Swapping side chains in a minibinder against an FMN reductase-like protein

The target was an NADPH-dependent FMN reductase-like domain-containing protein from the FCB group.

Target sequence: MSPEDPPTQPSAVNLTLIDAGLGDGSLTSCLCRHATEAGEAAGIRLTTFTAGAHHILPFGESGVSGDDELVQLLEEADGVILVFPVYNFNMNATLKAVIEHGGPAMAGKVVGLMASAGGRHGYMSFLSVIQGLMFDLRCWIVPRQVYALSEDFADGRLTDEDVLRRVAELVTTTADTARRLRS

Starting binder sequence: MNRAERQAARARRGRELKPFLEQFQKDFEANVEELGKLALQEAKEAGEKDIPGTKKGLEKLVQKLKDNMEYMVKQALKEQAEQIAALNAAD

Predicted complex (target, then binder):
Amino acid sequence: MSPEDPPTQPSAVNLTLIDAGLGDGSLTSCLCRHATEAGEAAGIRLTTFTAGAHHILPFGESGVSGDDELVQLLEEADGVILVFPVYNFNMNATLKAVIEHGGPAMAGKVVGLMASAGGRHGYMSFLSVIQGLMFDLRCWIVPRQVYALSEDFADGRLTDEDVLRRVAELVTTTADTARRLRS
Amino acid sequence: MNRAERQAARARRGRELKPFLEQFQKDFEANVEELGKLALQEAKEAGEKDIPGTKKGLEKLVQKLKDNMEYMVKQALKEQAEQIAALNAAD
Repeated sequence: MSPEDPPTQPSAVNLTLIDAGLGDGSLTSCLCRHATEAGEAAGIRLTTFTAGAHHILPFGESGVSGDDELVQLLEEADGVILVFPVYNFNMNATLKAVIEHGGPAMAGKVVGLMASAGGRHGYMSFLSVIQGLMFDLRCWIVPRQVYALSEDFADGRLTDEDVLRRVAELVTTTADTARRLRS
Repeated sequence: MNRAERQAARARRGRELKPFLEQFQKDFEANVEELGKLALQEAKEAGEKDIPGTKKGLEKLVQKLKDNMEYMVKQALKEQAEQIAALNAAD
């Protein structure tokens, strides 16, 4: 072997995280920070789009804010992770607007899912997201989602070890799948 | 690279990627089945709590919705299966 063994690691991938949560200090922003930290530890670049700060309107409204940047980030992404609070056993309106505007840019891409919720019964929210992403956009949806409860957090950080492990696994699985599909 | 080398590289990519995506698809189907089981359990608990005496009717409705969702997932997976099959077309 040469004294300067060539790198054997695959090329870096870019993941786009969509934080559909509302406001600073949200549980979804915490999930995004932990996902970014896990990605950095694994050589995976994650770029967060904070959808709540962009006033994304329902598709078809006049006057659109934030969707050019949203669409560009999704187009450039090797893979996407959608992070949302559960409202009404479903995705929140902000995530739905993101998908309405950014869906064509996500078509056929690998997508990971993370949700924050106030109760254990909101797991069903993933089915509606899967329906839209799979049936219309033909996304490759990472098989294991992350579902985090407020009790899994303390002092602005995710503290439940099983959830922490699953966040890291979601990031690495999304990146690995994206890398394989890109090549 | 010449034409033969490009064709060989595509064939290697297809052989390496196909089993990964086949396992990915199996894991995805299992995940949807688990989410469907959770939805059915939630409907059972809601029927017991909110509408006494109609529990079996609610359970049957939710079971039909779960079966329909699983059926639709299987139809979408057929399109992905065509993509997986195409990975070997480079020979």

All structures and binding outcomes here are computed predictions, and none has been checked by experiment.

Trial 1 made the swap F24→I in the binder's first helix, where the phenylalanine ring lay against the target's W140, I141, V142, P143 and T177. The predicted outcome was a loss of binding to the target. The variant could not be placed on the target with confidence, so there were no new contacts to read. Isoleucine is also hydrophobic, but it is smaller and branches close to the backbone, and it probably could not cover the surface that the flat ring had spanned. The starting design remained the baseline, the best design so far.

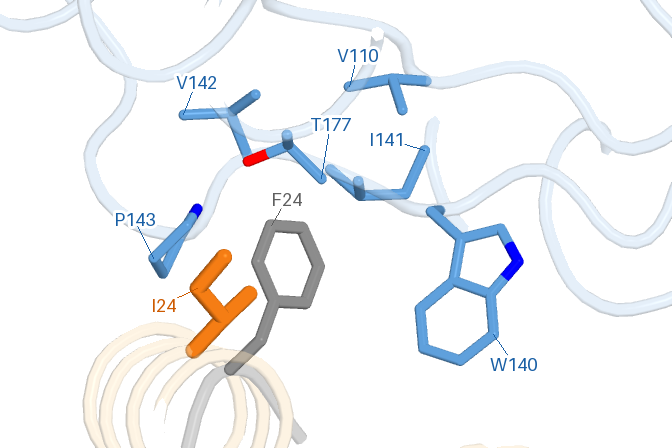
The F24→I swap, with the old side chain in gray, the new one in orange, and target residues including W140, V142, P143 and T177 in blue. Here and below, any dashes link polar atoms that lie close in one sampled model; the text counts only contacts that most of the models share.

Trial 2 tried N68→L in the second helix, at an asparagine with no steady hold on the target. There was reason to expect that this swap made binding stronger. The leucine made no lasting contact either, and the changes appeared elsewhere. The binder's E42 traded its hydrogen bond to target H121 for bonds to the backbone of G122 and Y123, binder E45 took up a bond to H121, and binder E79 stopped resting against target R138. Leucine favors a helix more than asparagine does, so a steadier second helix may have helped seat the binder. N68→L was carried forward.

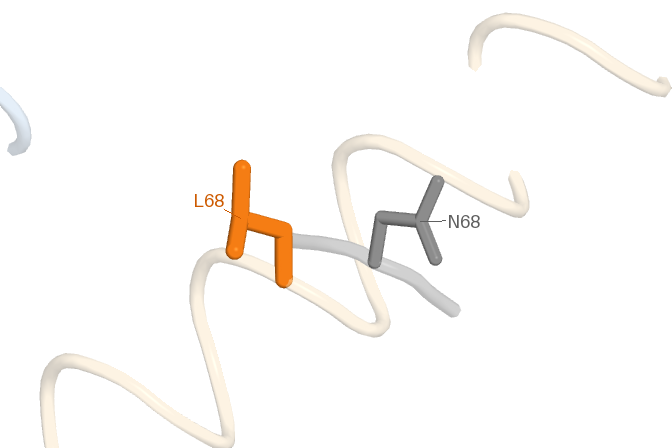
The N68→L swap, with no target residue close enough to be drawn.

Trial 3 reversed a charge on the second helix with K64→E. The lysine had no regular partner on the target. By the model's reckoning, the variant was about as good a binder as the baseline. The glutamate found no partner either, although binder E79 settled back against target R138. The charge at this position seemed to matter little, and the swap was not kept.

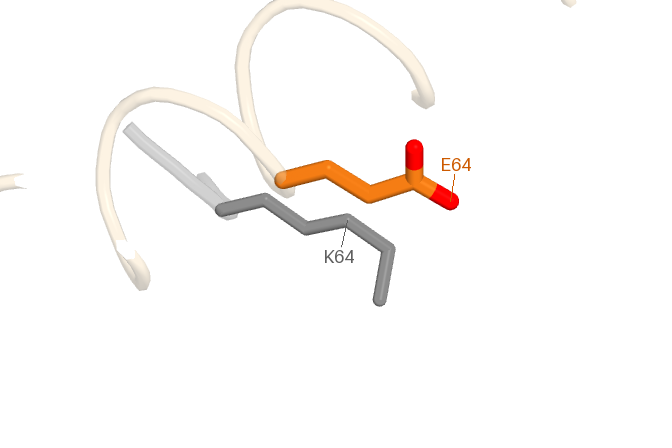
The binder around K64→E, with no target residue within drawing range.

Trial 4 made the same kind of reversal farther along the helix, K74→E, again at a lysine without a steady target contact. In the prediction, this swap likely made the binder far tighter than the baseline. E74 itself stayed out of the interface, but the binder shifted on the target. Its L61 now met target Q131, and its L65 met target I130 and M134. Meanwhile, binder M69 left target L127 and Q131, and binder M72 left target F135. The new charge may have favored an arrangement that brought the leucines onto the target's largely hydrophobic helix, though the contacts do not show how. K74→E joined N68→L in the baseline.

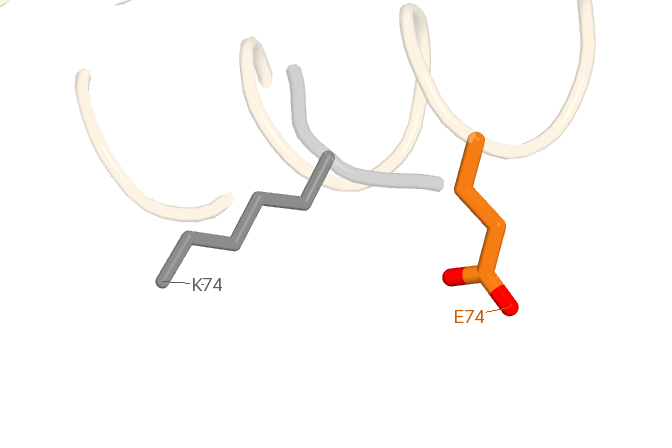
The K74→E swap with the two binders overlaid and no target residue near enough to be drawn.

Trial 5 tested M72→V in the second helix. In the new pose, this methionine lay against the target's R138 and W140. The calculation indicated that the swap likely disfavored complex formation, and by a large margin. The valine touched target F135 instead, and the binder moved again. Binder L21, M69 and A76 picked up contacts, but L35, L61 and L65 lost theirs with target Q145, Q131 and I130, respectively. Methionine's long, flexible chain can lie along an arginine or a tryptophan ring, and valine was probably too short to do so. The baseline kept M72.

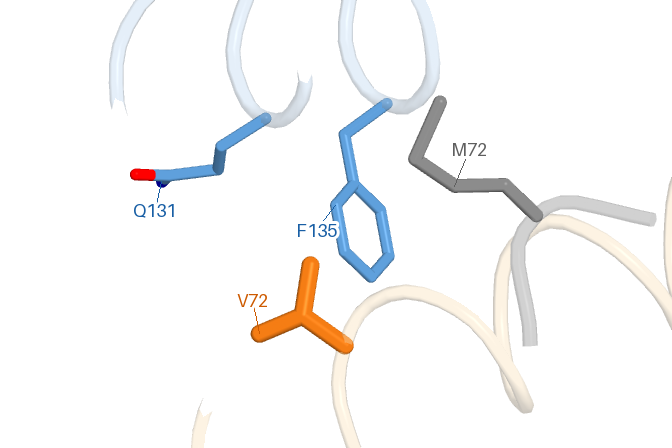
The M72→V swap with the two binders overlaid, beside target Q131 and F135.

Trial 6 repeated F24→I on the current baseline, where the ring still contacted the target's W140, I141, V142, P143 and T177. The computed outcome was a large loss of binding. Once more, no reliable placement of the variant emerged. The gains made through the second helix had apparently done nothing to relieve the binder's dependence on this ring, and F24 stayed.

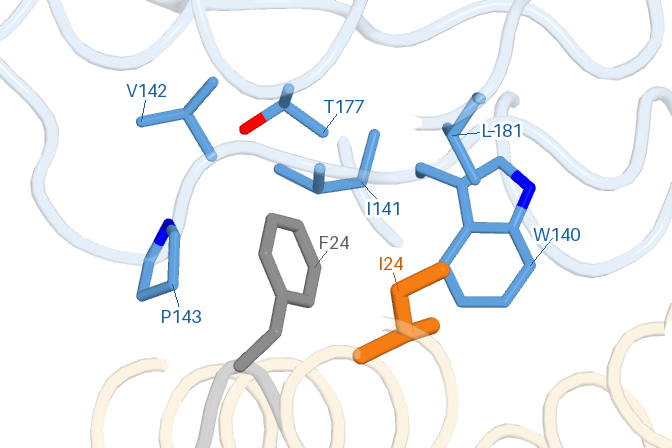
An overlay of F24→I among target W140, I141, V142, P143, T177 and L181.

Trial 7 enlarged a first-helix side chain with A39→L, where the alanine sat against target M124. By the model's reckoning, the variant was a much weaker binder than the baseline. The leucine still touched M124, but the pose changed. Binder M69, M72 and A76 gained contacts with target L127, Q131 and M134, while L35, L61 and L65 gave up the same contacts as in the M72→V trial. A likely reading is that alanine already filled the available space, and the larger side chain pushed the binder out of its better position. The swap was dropped.

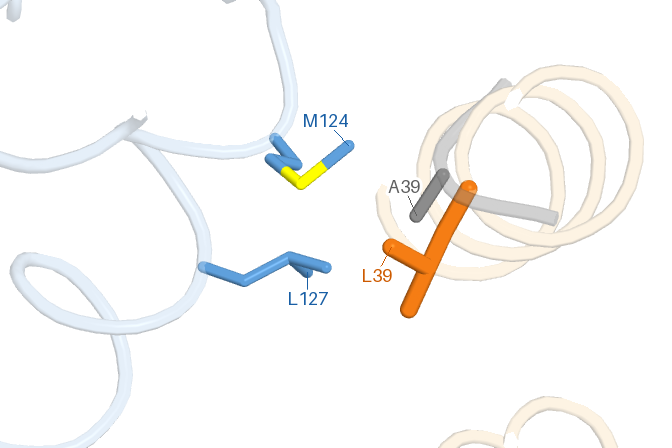
The A39→L swap next to target M124 and L127.

Trial 8 made the swap P52→E in the second helix, at a proline with no consistent contact with the target. There was reason to expect stronger binding from this change. The glutamate did not engage the target either. Elsewhere, binder L21 gained a contact with target L181, while binder F24 lost touch with target I141 and binder L35 with target Q145. These small changes do not explain the gain. Proline restricts the backbone and cannot donate a helical hydrogen bond, so replacing it may have let the helix settle more comfortably. P52→E became part of the baseline.

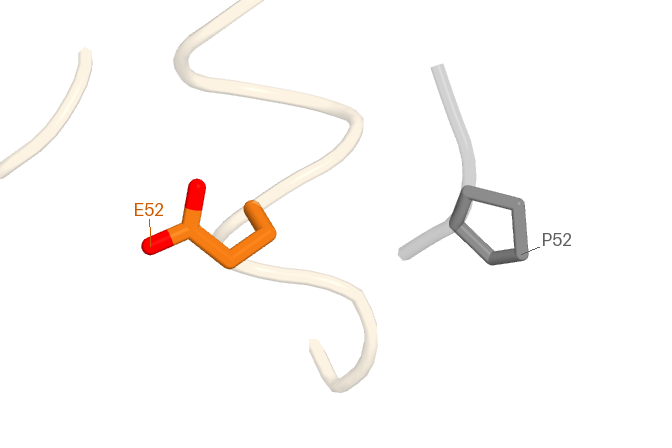
The P52→E swap with the two binders overlaid and no target residue close enough to show.

Trial 9 introduced an aromatic ring with Q80→F, at a second-helix glutamine that only grazed target S183. As modelled, the swap likely left complex formation unaffected. The phenylalanine found no stable contact, and the only addition was a distant one, between binder E42 and target M124. A hydrophobic ring generally helps when it has a surface to bury itself against, and this position seemed to offer none. The baseline was unchanged.

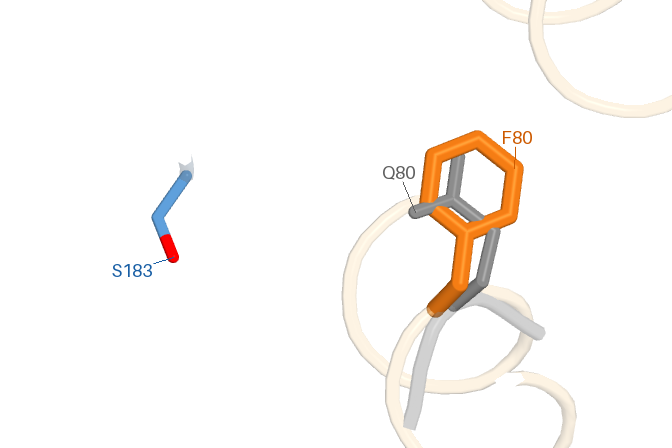
The Q80→F swap near target S183.

Trial 10 shortened an acidic side chain with E45→D, where the first-helix glutamate leaned on target H121. For this variant, the predicted binding affinity held steady. The aspartate, shorter by one carbon, no longer kept contact with the histidine. That suggests the contact had been worth little, as is common for flexible polar side chains at the edge of an interface. The baseline retained E45.

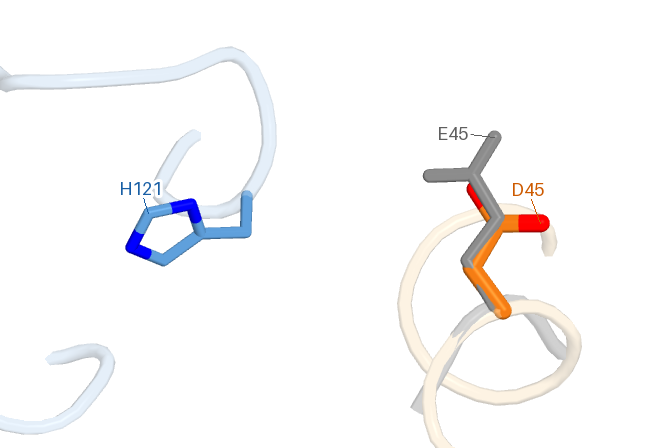
The E45→D swap beside target H121.

Trial 11 tried E42→Y, one turn back along the same helix. The glutamate nestled against the target's H121, G122 and Y123 and formed hydrogen bonds to the backbone of G122, Y123 and M124. The predicted outcome was no real change in binding. The tyrosine gave up those hydrogen bonds and instead pressed against target F89, H121 and M124. Packing by the ring plausibly made up for the lost polar interactions, so two quite different chemistries served about equally well. E42 remained in the baseline.

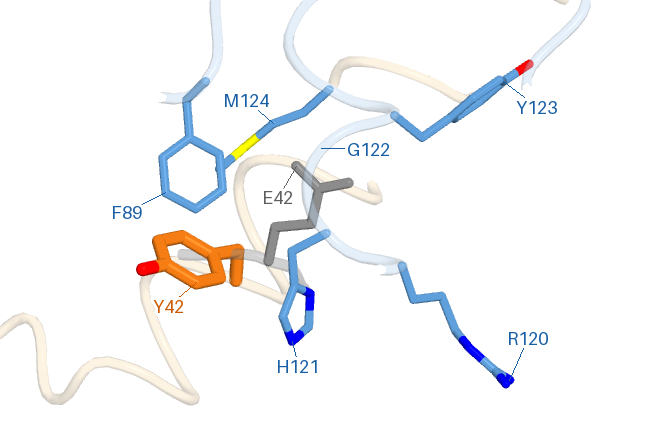
The E42→Y swap with target F89 and the stretch from R120 to M124.

Trial 12 removed a side chain altogether with M69→G. This second-helix methionine rested on the target's M134 and W140. There was reason to expect that the swap made binding neither stronger nor weaker. The glycine kept only a glancing contact with M134. Losing hydrophobic packing and putting glycine in a helix would usually carry a cost, and the contacts do not explain why none appeared. Neighboring side chains may have been enough to hold the pose. The swap was not carried forward.

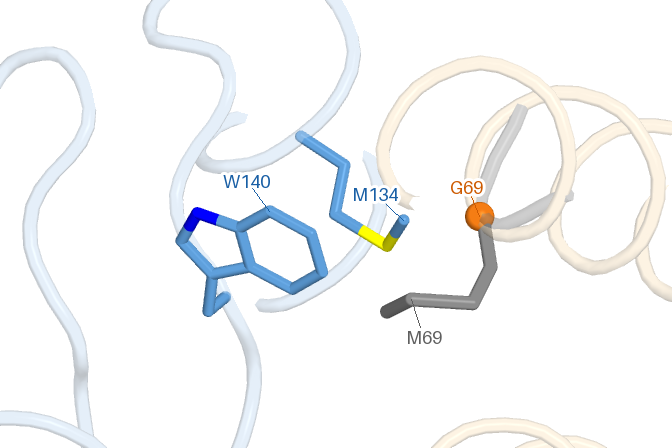
The M69→G swap alongside target M134 and W140.

Trial 13 combined four swaps, R10→L/R13→Y/A43→S/K64→Y. In the binder's first helix, R10 had no steady contact, R13 brushed target S183 and A43 brushed target M124. In the second, K64 just reached target F135. By the model's reckoning, the variant was a far weaker binder than the baseline. Its position on the target was too uncertain to assign contacts. Replacing three charged residues with bulky, less polar ones may have disturbed the binder, or serine may have fitted poorly near the target's methionine, but no single swap could be blamed. All four were discarded.

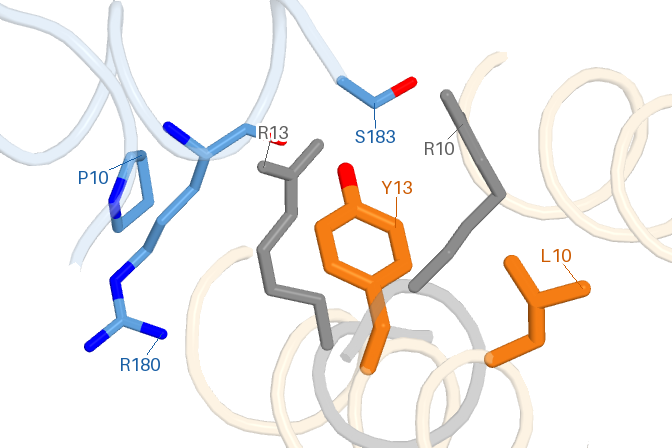
An overlay of R13→Y and R10→L near target P10, R180 and S183.

Trial 14 also combined four swaps, P19→K/Y71→W/Q83→K/L87→E, with P19 in the first helix and the others in the second. Of the old residues, only Q83 reached the target, lightly touching S183. Together the swaps likely made the binder tighter than the baseline, according to the prediction. Binder K83 formed a hydrogen bond to the backbone of target S183, and binder W71 skimmed target R138, while K19 and E87 had no steady partners. S183 ends the target chain shown, so a lysine may suit the negative charge of that terminus. Removing a helical proline and a possibly exposed leucine could also have helped. The credit could not be divided, and all four swaps entered the baseline.

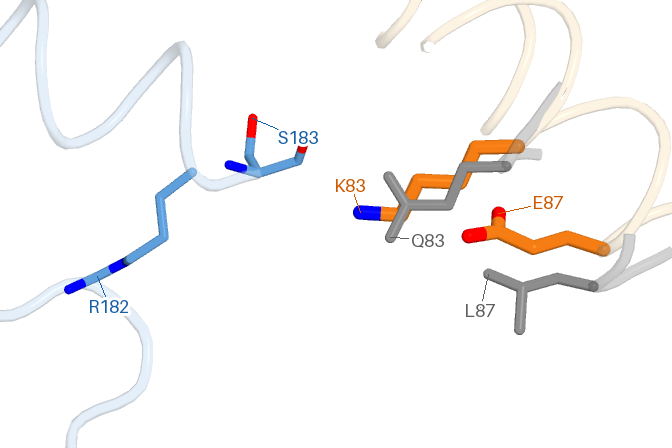
The Q83→K and L87→E swaps near target R182 and S183.

Trial 15 made the swap F24→V, at the phenylalanine that now lay against the target's W140, V142, P143 and T177. For this variant, the predicted binding affinity declined. The valine reached only W140, and the loss spread along the helix, as binder L17 parted from target R180 and binder D27 from target P143. As with isoleucine, a smaller branched side chain seemed unable to fill the ring's place. The baseline kept F24.

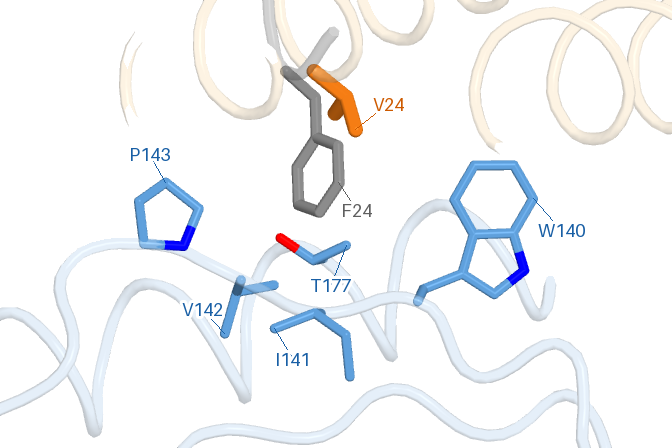
The F24→V swap among target W140, I141, V142, P143 and T177.

The best design overall was the one from trial 14, carrying P19→K/P52→E/N68→L/Y71→W/K74→E/Q83→K/L87→E. It was predicted to bind far better than the starting design, and its interface was modelled with confidence.

Final binder sequence: MNRAERQAARARRGRELKKFLEQFQKDFEANVEELGKLALQEAKEAGEKDIEGTKKGLEKLVQKLKDLMEWMVEQALKEQAEKIAAENAAD

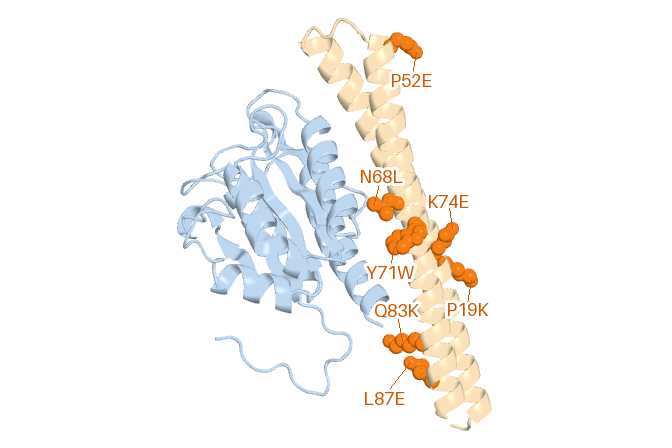
The whole final complex, with the target in pale blue, the binder in pale orange and the side chains that differ from the start as orange spheres.

Against this target, the predictions favor two helices presenting a mostly hydrophobic face. The clearest preference is for phenylalanine at binder position 24, spanning target W140, V142, P143 and T177. Around it in the final model, binder L17, F20 and L21 covered target T177, R180, L181 and W140, and binder F28, L35 and L38 extended the packing along the target helix from M134 to Y123, though none of these was swapped. On the second helix, L61, L65, L68, M69, M72, V73 and A76 faced the target between I130 and W140. The predictions favor the reach of methionine at position 72 and the small size of alanine at position 39, whereas position 69 tolerated the loss of its side chain.

The polar contacts that were tested left more freedom. Binder position 42 accepted either a glutamate bonded to the target backbone or a tyrosine packed nearby, position 45 could lose its contact, and a lysine at 83 reaching target S183 was part of a favorable set. Away from direct contact, the predictions favor glutamate at 52 and especially at 74, and leucine at 68 helped even before it joined the interface. They argue against smaller branched residues at 24 or 72, extra bulk at 39, and the combined swaps tried at 10, 13, 43 and 64.